# Fitting a helical minibinder to a bacterial cytoplasmic protein

A proline sits in a loop near the target's N terminus, offering its rigid, nonpolar ring to any side chain that can lie against it. The target is a cytoplasmic protein from Gammaproteobacteria, possibly a single domain of it, and its partner here is a 79-residue minibinder.

Target sequence: MDIPYQAIPKETLSNMIEEFVTRDGTDYGECELSLEEKVVQVMSLLKQGKAAIQYDESMEICEIVLLT

Starting binder: SPNFSAEQLRRVRNMAKILASQMRKLARRIPGPDAALRKLRREFVDRFRKVHGEDLARLYERKAQEALEEVEEEVRRAQ

Backbone model:
């Protein structure tokens, strides 16, 4: 179920995005993006509708998911 | 008094679940989290009001208070 990211306080949203980019385990060996640059990128994807925040009821956690 | 749509009620419910999830995460990271939990509830309610308006925010505030009380009880039981 989709959660409007606009309703999440900005600091909380930033923290959720930071956890997503670090926990996702993405290997940046070929990329020079800093943590802050990755956060800005994910924020842009949310704004474009290319990512969403979804609540996993079984785990009772919020997850950022990339939409194709 | 406003009759809220099913979509508005879903927004309230979902945002209360997000708040509770964030509260539990915060409670695991710091000792004595009560003040931080109340601050988080306030921030979520204030943001919700700006995005969705006063009437729906009054309902959300009640749900956010319920979430806070639930998490505070969980913290007490874990001590």
């Amino acid at each position: 179920m989709d959660i409007p990211y606009q309703a999440i306080p900005k600091e909380t949203l930033s923290n959720m995005i930071e956890e997503f980019v670090t926990r996702d385990g993405t290997d940046y060996g070929e990329c020079e993006l800093s943590l802050e640059e990755k956060v800005v990128q994910v924020m842009s994807l949310l704004k474009q509708g290319k990512a969403a925040i979804q609540y996993d009821e079984s785990m009772e956690i919020c997850e950022i998911v990339l939409l194709t | 008094s406003p009759n809220f749509s099913a979509e508005q009620l879903r927004r309230v419910r979902n945002m209360a679940k997000i708040l509770a999830s964030q509260m539990r995460k915060l409670a695991r990271r710091i000792p004595g989290p009560d003040a931080a939990l109340r601050k988080l509830r306030r921030e979520f309610v204030d943001r919700f009001r700006k995005v969705h308006g006063e009437d729906l925010a009054r309902l959300y505030e009640r749900k956010a208070q319920e979430a806070l009380e639930e998490v505070e009880e969980e913290v007490r039981r874990a001590q």

Every structure here is modeled, and every binding verdict is a prediction drawn from the modeled interface, not a measurement.

That proline is target P9, and the binder's helix 2 covers it. Helix 1 runs past target I3, Y55 and C62. Mutations are always in the binder, and each is made on the running best, initially the starting design.

## Design 1: R47->K

Q: In helix 2, R47 hydrogen-bonds to the backbone of target Q6 and rests against target A7 and P9. Would dropping R47->K mean missing a better binder?

A: No, predicted binding is about the same, so the running best stands. Lysine loses the hydrogen bond but still meets both nonpolar residues, suggesting that its carbon chain is an adequate substitute.

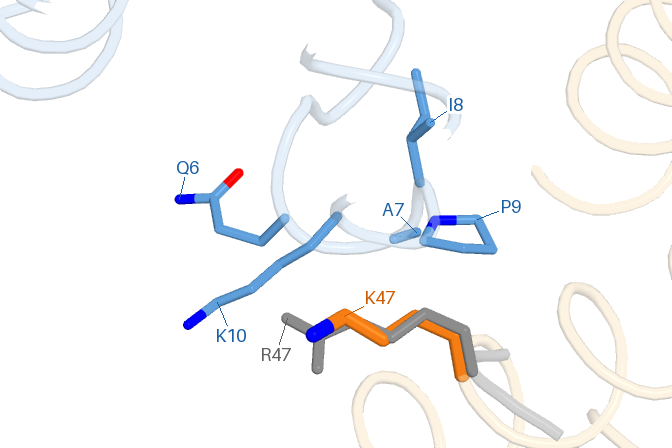
R47->K beside target Q6, A7 and P9, with the old side chain gray, the new one orange and target residues blue. Each close-up shows one of several predicted models, with close polar atoms joined by dashes; some don't hold up in repeat predictions, and the text doesn't count them.

## Design 2: R11->M

Q: R11, in helix 1, has no lasting contact with the target. Would R11->M count as an affinity-maturing change?

A: Yes, predicted affinity rises, and this becomes the running best. Methionine reaches target P4, where its flexible, nonpolar chain probably suits the proline ring better than a charged group does.

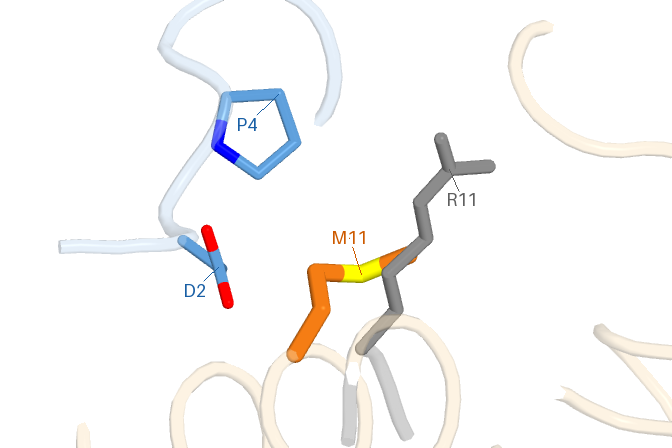
R11->M near target D2 and P4.

## Design 3: K17->E

Q: K17, in helix 1, lies against target Y55. Should the K17->E variant bind worse than the running best?

A: Yes, it is predicted to, so lysine stays. Glutamate still touches the tyrosine, which points to charge as the likely problem. Target E57, the lysine's salt-bridge partner in the starting design, would repel another acid.

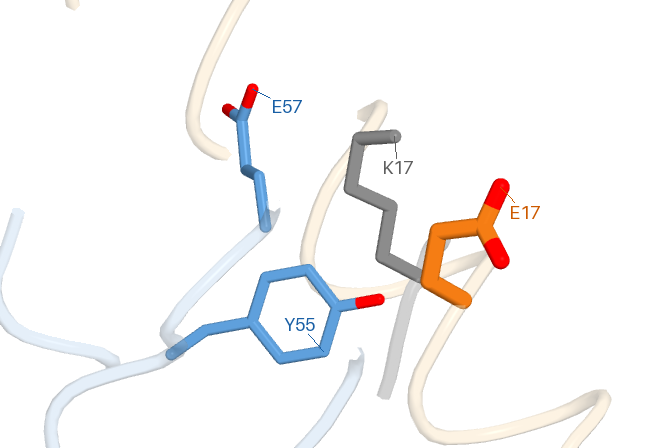
K17->E with target Y55 and E57.

## Design 4: I18->F

Q: I18, in helix 1, nestles against target I3 and C62. Does I18->F leave binding better or worse?

A: Neither; modeled binding looks about equal, and the mutation is set aside. The ring keeps those partners and adds target I8 and M16, while binder Q22 loses touch with target M16 and other contacts shift. The gains and losses may cancel.

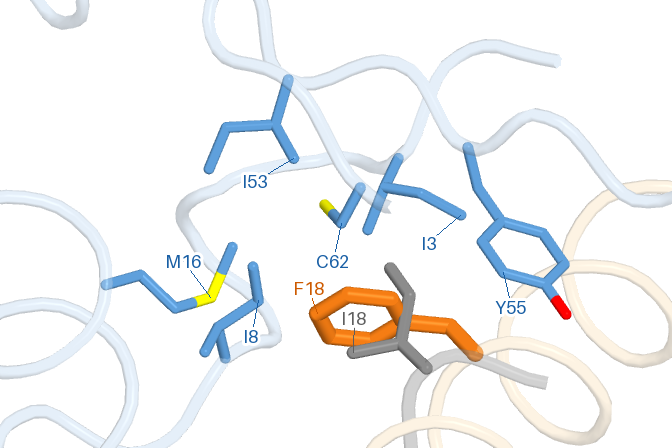
I18->F among target I3, I8, M16 and C62.

## Design 5: F44->M

Q: F44, in helix 2, covers target P9 and T12. What's the binding verdict on F44->M?

A: Unfavorable: predicted binding is far weaker, so phenylalanine stays. Methionine touches target I8 and P9 but gives up T12. A flexible chain probably cannot replace the broad, flat face that an aromatic ring offers a proline.

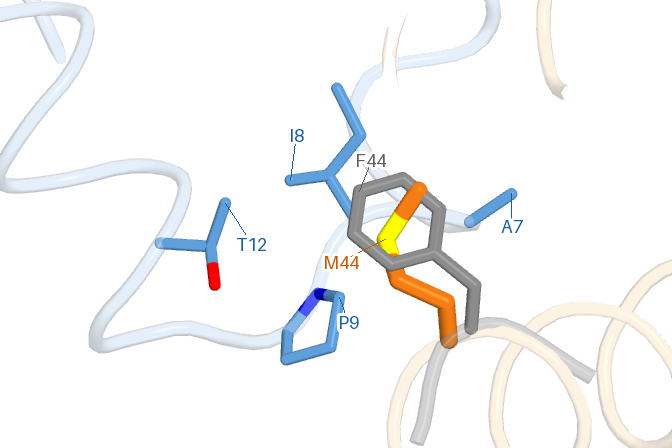
F44->M beside target I8, P9 and T12.

## Design 6: R47->I

Q: R47 spans target A7 and P9 and bonds to the backbone of target Q6. Does R47->I make the association less stable?

A: No, computed stability is about the same, and the running best is unchanged. Isoleucine keeps the nonpolar contacts, and binder R10 now touches target M1. The hydrogen bond appears dispensable when this patch stays covered.

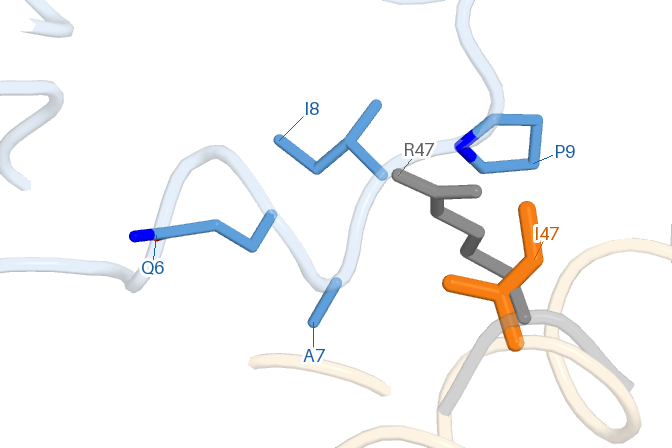
R47->I next to target Q6, A7 and P9.

## Design 7: L40->S

Q: L40, in helix 2, only grazes target T12. Would leaving L40->S off the panel cost us a better binder?

A: No, drop it; predicted binding falls steeply. The variant has no reliably modeled position on the target, so there are no new contacts to read. Leucine may brace the binder's own helices, a job for which small, polar serine is poorly suited.

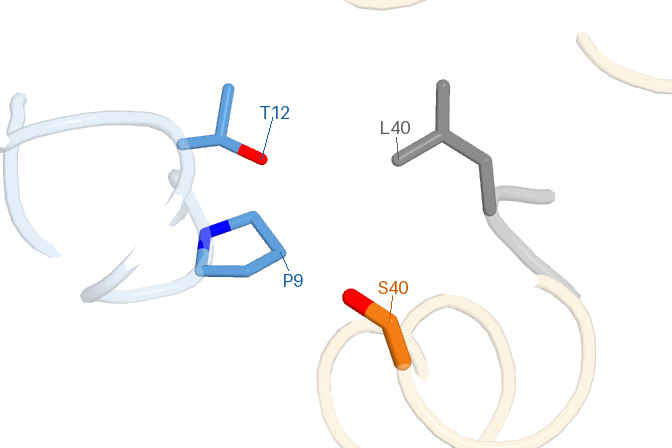
L40->S, laid onto the earlier design's pose, near target P9 and T12.

## Design 8: F48->T

Q: F48, in helix 2, just brushes target A7. Is F48->T an affinity-maturing mutation?

A: No, it erodes predicted affinity and is discarded. Threonine brushes the same alanine, and binder I18 gains target M16, so the contacts don't explain the decline. Perhaps the ring supports the binder's fold.

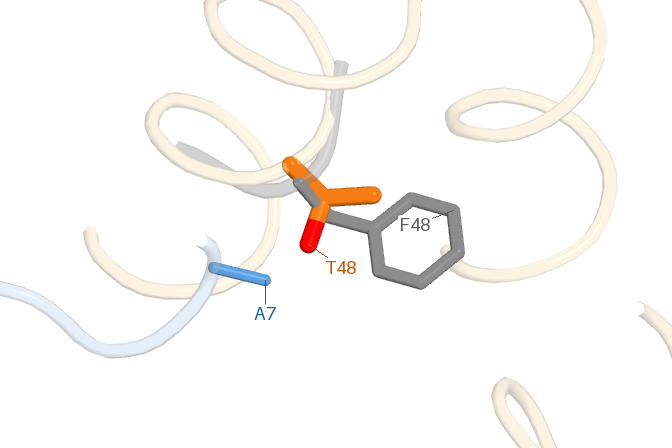
F48->T with target A7.

## Design 9: F44->L

Q: The ring of F44 sits over target P9 and T12. In choosing what to keep, should we expect F44->L to bind worse than the running best?

A: Yes, the prediction is far worse, and F44 remains. No dependable arrangement of the complex emerges. Since leucine and methionine are both hydrophobic, this position seems to need the ring's size or shape as well.

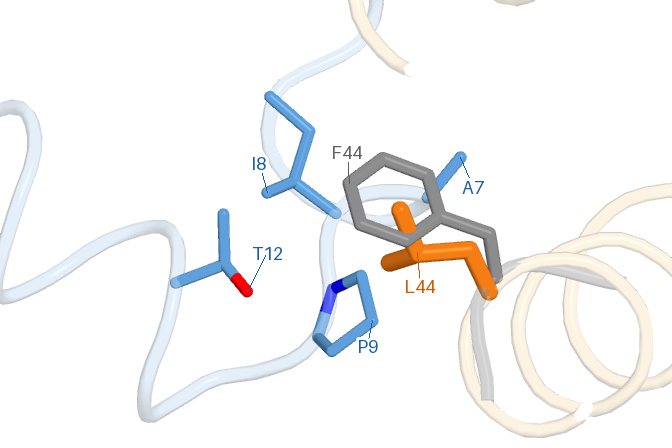
F44->L, superimposed on the earlier design's pose, beside target I8, P9 and T12.

## Design 10: F48->H

Q: F48 makes only glancing contact with target A7. Is binding better or worse with F48->H?

A: Neither; it is predicted to be about equal, and phenylalanine stays. Histidine makes the same faint contact. Its tolerance where threonine costs binding suggests that a flat ring matters here, possibly within the binder itself.

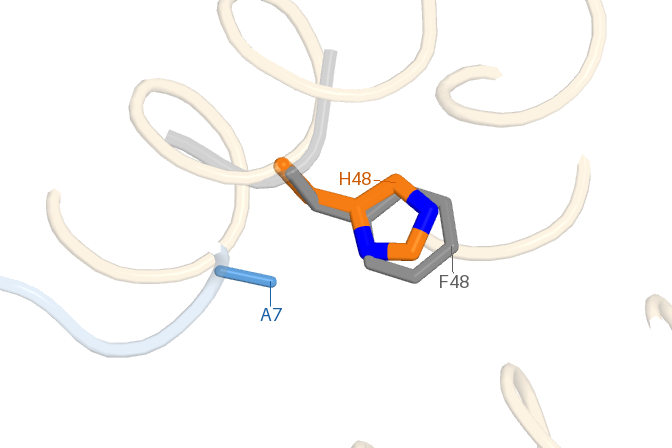
F48->H near target A7.

## Design 11: V51->N

Q: V51, in helix 2, leans on target Q6. What's the verdict on V51->N?

A: Unfavorable: modeled binding weakens, so valine is kept. Asparagine hydrogen-bonds to the backbone of target Q6, and polar contacts appear elsewhere, but binder M11 loses target P4 and binder R47 loses target A7. The new bonds probably do not repay the disturbed nonpolar fit.

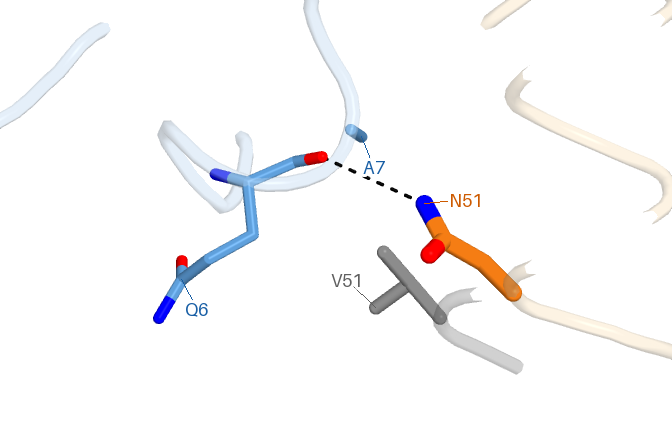
V51->N beside target Q6 and A7.

## Design 12: R10->Y

Q: R10, in helix 1, forms a salt bridge with target D2. Does R10->Y destabilize the association?

A: Yes, the complex is predicted to be less stable, and arginine stays. Tyrosine settles against target M1, but contact with a probably mobile chain end seems a poor trade for the charge pair.

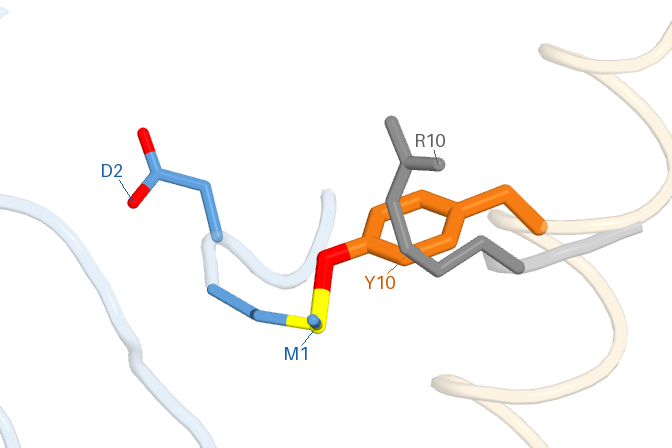
R10->Y with target M1 and D2.

## Design 13: R47->L

Q: R47 touches target A7 and P9 while hydrogen-bonding to the backbone of target Q6. Would skipping R47->L mean overlooking a better binder?

A: No, expected binding is about the same, so the running best holds. Leucine gives up the bond and contacts target A7, I8 and P9. Wider nonpolar coverage alone apparently brings no net gain.

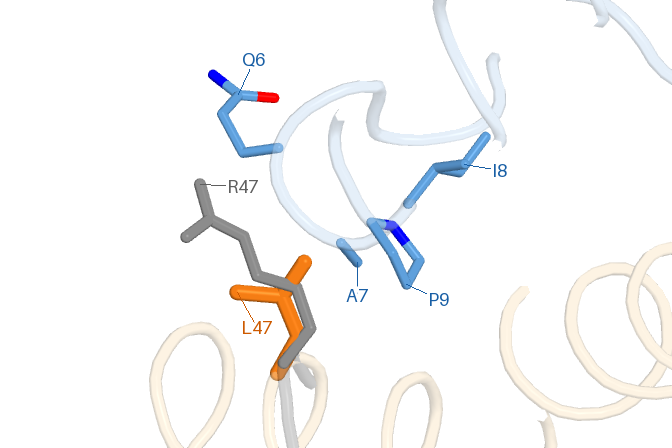
R47->L against target Q6, A7, I8 and P9.

## Design 14: R47->Q

Q: R47 offers a hydrogen bond to the backbone of target Q6 and lies along target A7 and P9. Would R47->Q mature affinity?

A: Yes, predicted affinity improves, and Q47 joins M11 in the running best. Glutamine preserves those interactions. Binder I18 gains target M16 and binder F44 gains target I8, though binder N14 loses target I3. Unlike lysine, isoleucine and leucine, glutamine keeps the hydrogen bond, and making it with a shorter, neutral side chain may let the helices settle better.

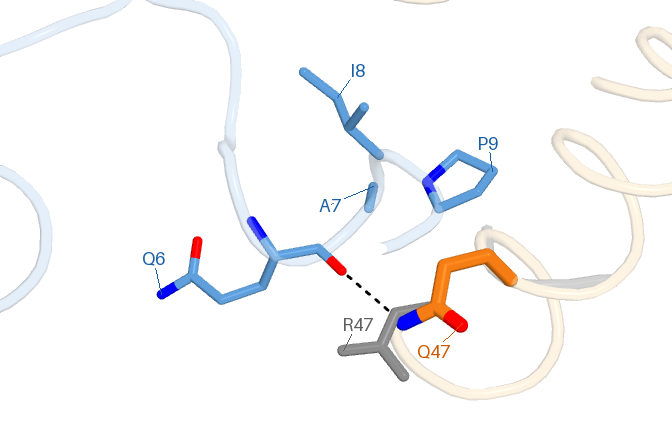
R47->Q alongside target Q6, A7, I8 and P9.

## Design 15: E43->W

Q: E43, in helix 2, flanks target P9. Should E43->W bind worse than the running best?

A: Yes, it is predicted to bind far worse, so glutamate stays. The variant cannot be placed on the target with any certainty. Tryptophan may be too bulky beside a proline that binder F44 already covers.

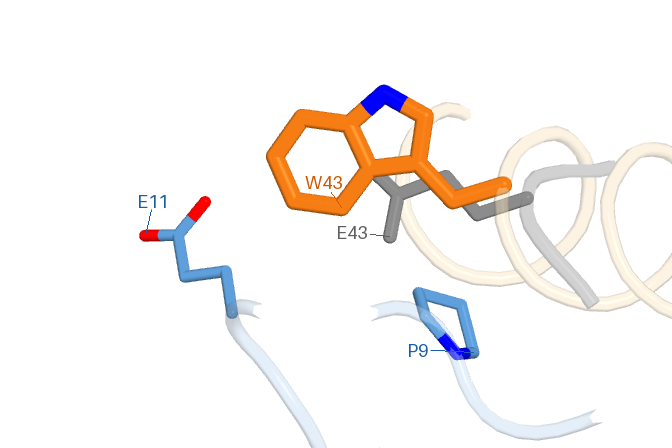
E43->W near target P9 and E11.

## Design 16: I18->V

Q: I18 now reaches target I3, I8, M16 and C62. Does I18->V leave binding better or worse than the running best?

A: Better, by prediction, and V18 is carried forward with M11 and Q47. Valine retains only target I3 and C62, so the contacts alone don't explain the gain. With phenylalanine neutral in an earlier background, simple crowding is doubtful, though valine may seat a little more comfortably.

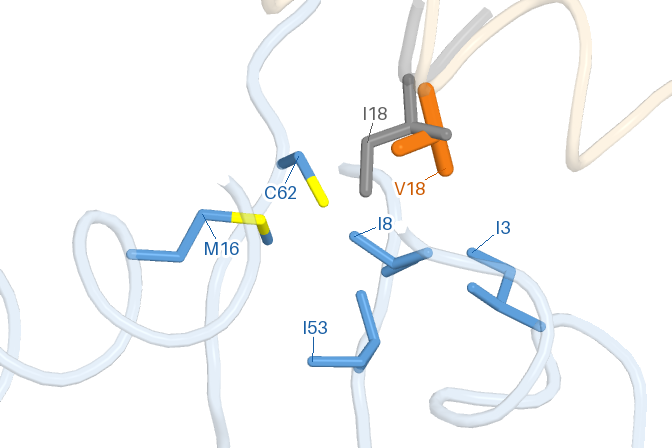
I18->V among target I3, I8, M16 and C62.

## Design 17: I30->L

Q: I30 lies in a binder loop and makes no persistent target contact. What's the binding verdict on I30->L?

A: Indifferent: no real change is predicted, and isoleucine stays. Leucine doesn't engage the target either, so this conservative swap probably leaves the interface undisturbed.

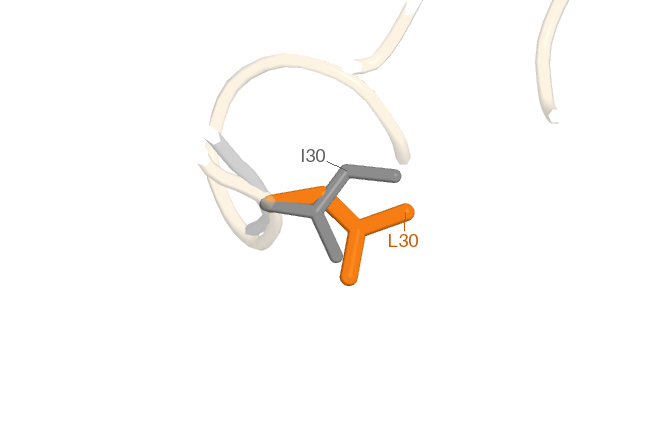
I30->L, with no target residue close enough to draw.

## Design 18: N14->I

Q: N14, in helix 1, touches target D2 and I3 and hydrogen-bonds to the backbone of that aspartate. Does N14->I make the association less stable?

A: No, modeled stability is about the same, and asparagine is retained. Isoleucine meets target M1, I3, Y55 and E57. Among other shifts, the backbone bond disappears, as does the salt bridge from binder K17 to target E57. New nonpolar contact plausibly offsets those losses.

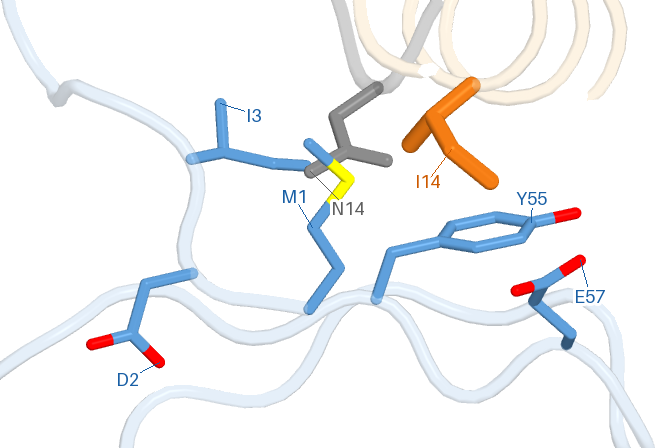
N14->I surrounded by target M1, D2, I3, Y55 and E57.

## The overall best

The best is design 16, which carries R11->M, I18->V and R47->Q. It is predicted to bind far better than the starting design, and its interface is modeled with confidence.

Final binder: SPNFSAEQLRMVRNMAKVLASQMRKLARRIPGPDAALRKLRREFVDQFRKVHGEDLARLYERKAQEALEEVEEEVRRAQ

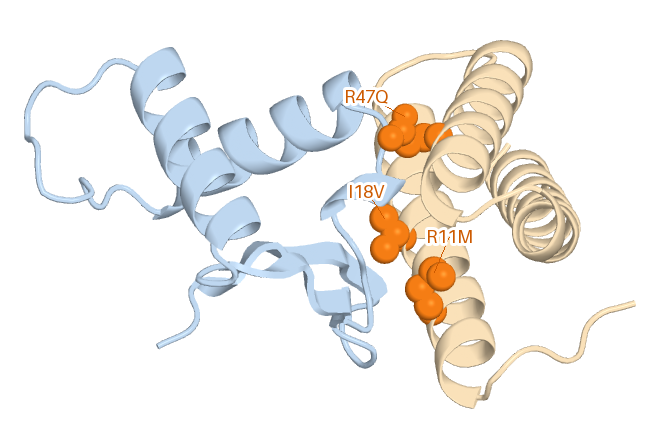
The whole final complex, with the target pale blue, the binder pale orange and the side chains that differ from the start as orange spheres.

## What this target wants

On binder helix 2, the predictions favor phenylalanine at 44, lying over target I8, P9 and T12. Position 47 tolerates several side chains that cover target A7 and P9, but does best with glutamine, which also bonds to the backbone of target Q6. Valine at 51, leucine at 40 and a ring at 48 are worth preserving, even though the latter two hardly meet the target.

On helix 1, they favor methionine at 11 against target P4 and compact valine at 18 against target I3 and C62. Positive charges at 10 and 17 suit the nearby target acids D2 and E57, while position 14 accepts asparagine or isoleucine.

The predictions disfavor methionine or leucine at 44, tryptophan at 43, an acid at 17, tyrosine at 10, and small polar residues at 40, 48 or 51. Touching more of the target does not by itself improve predicted binding.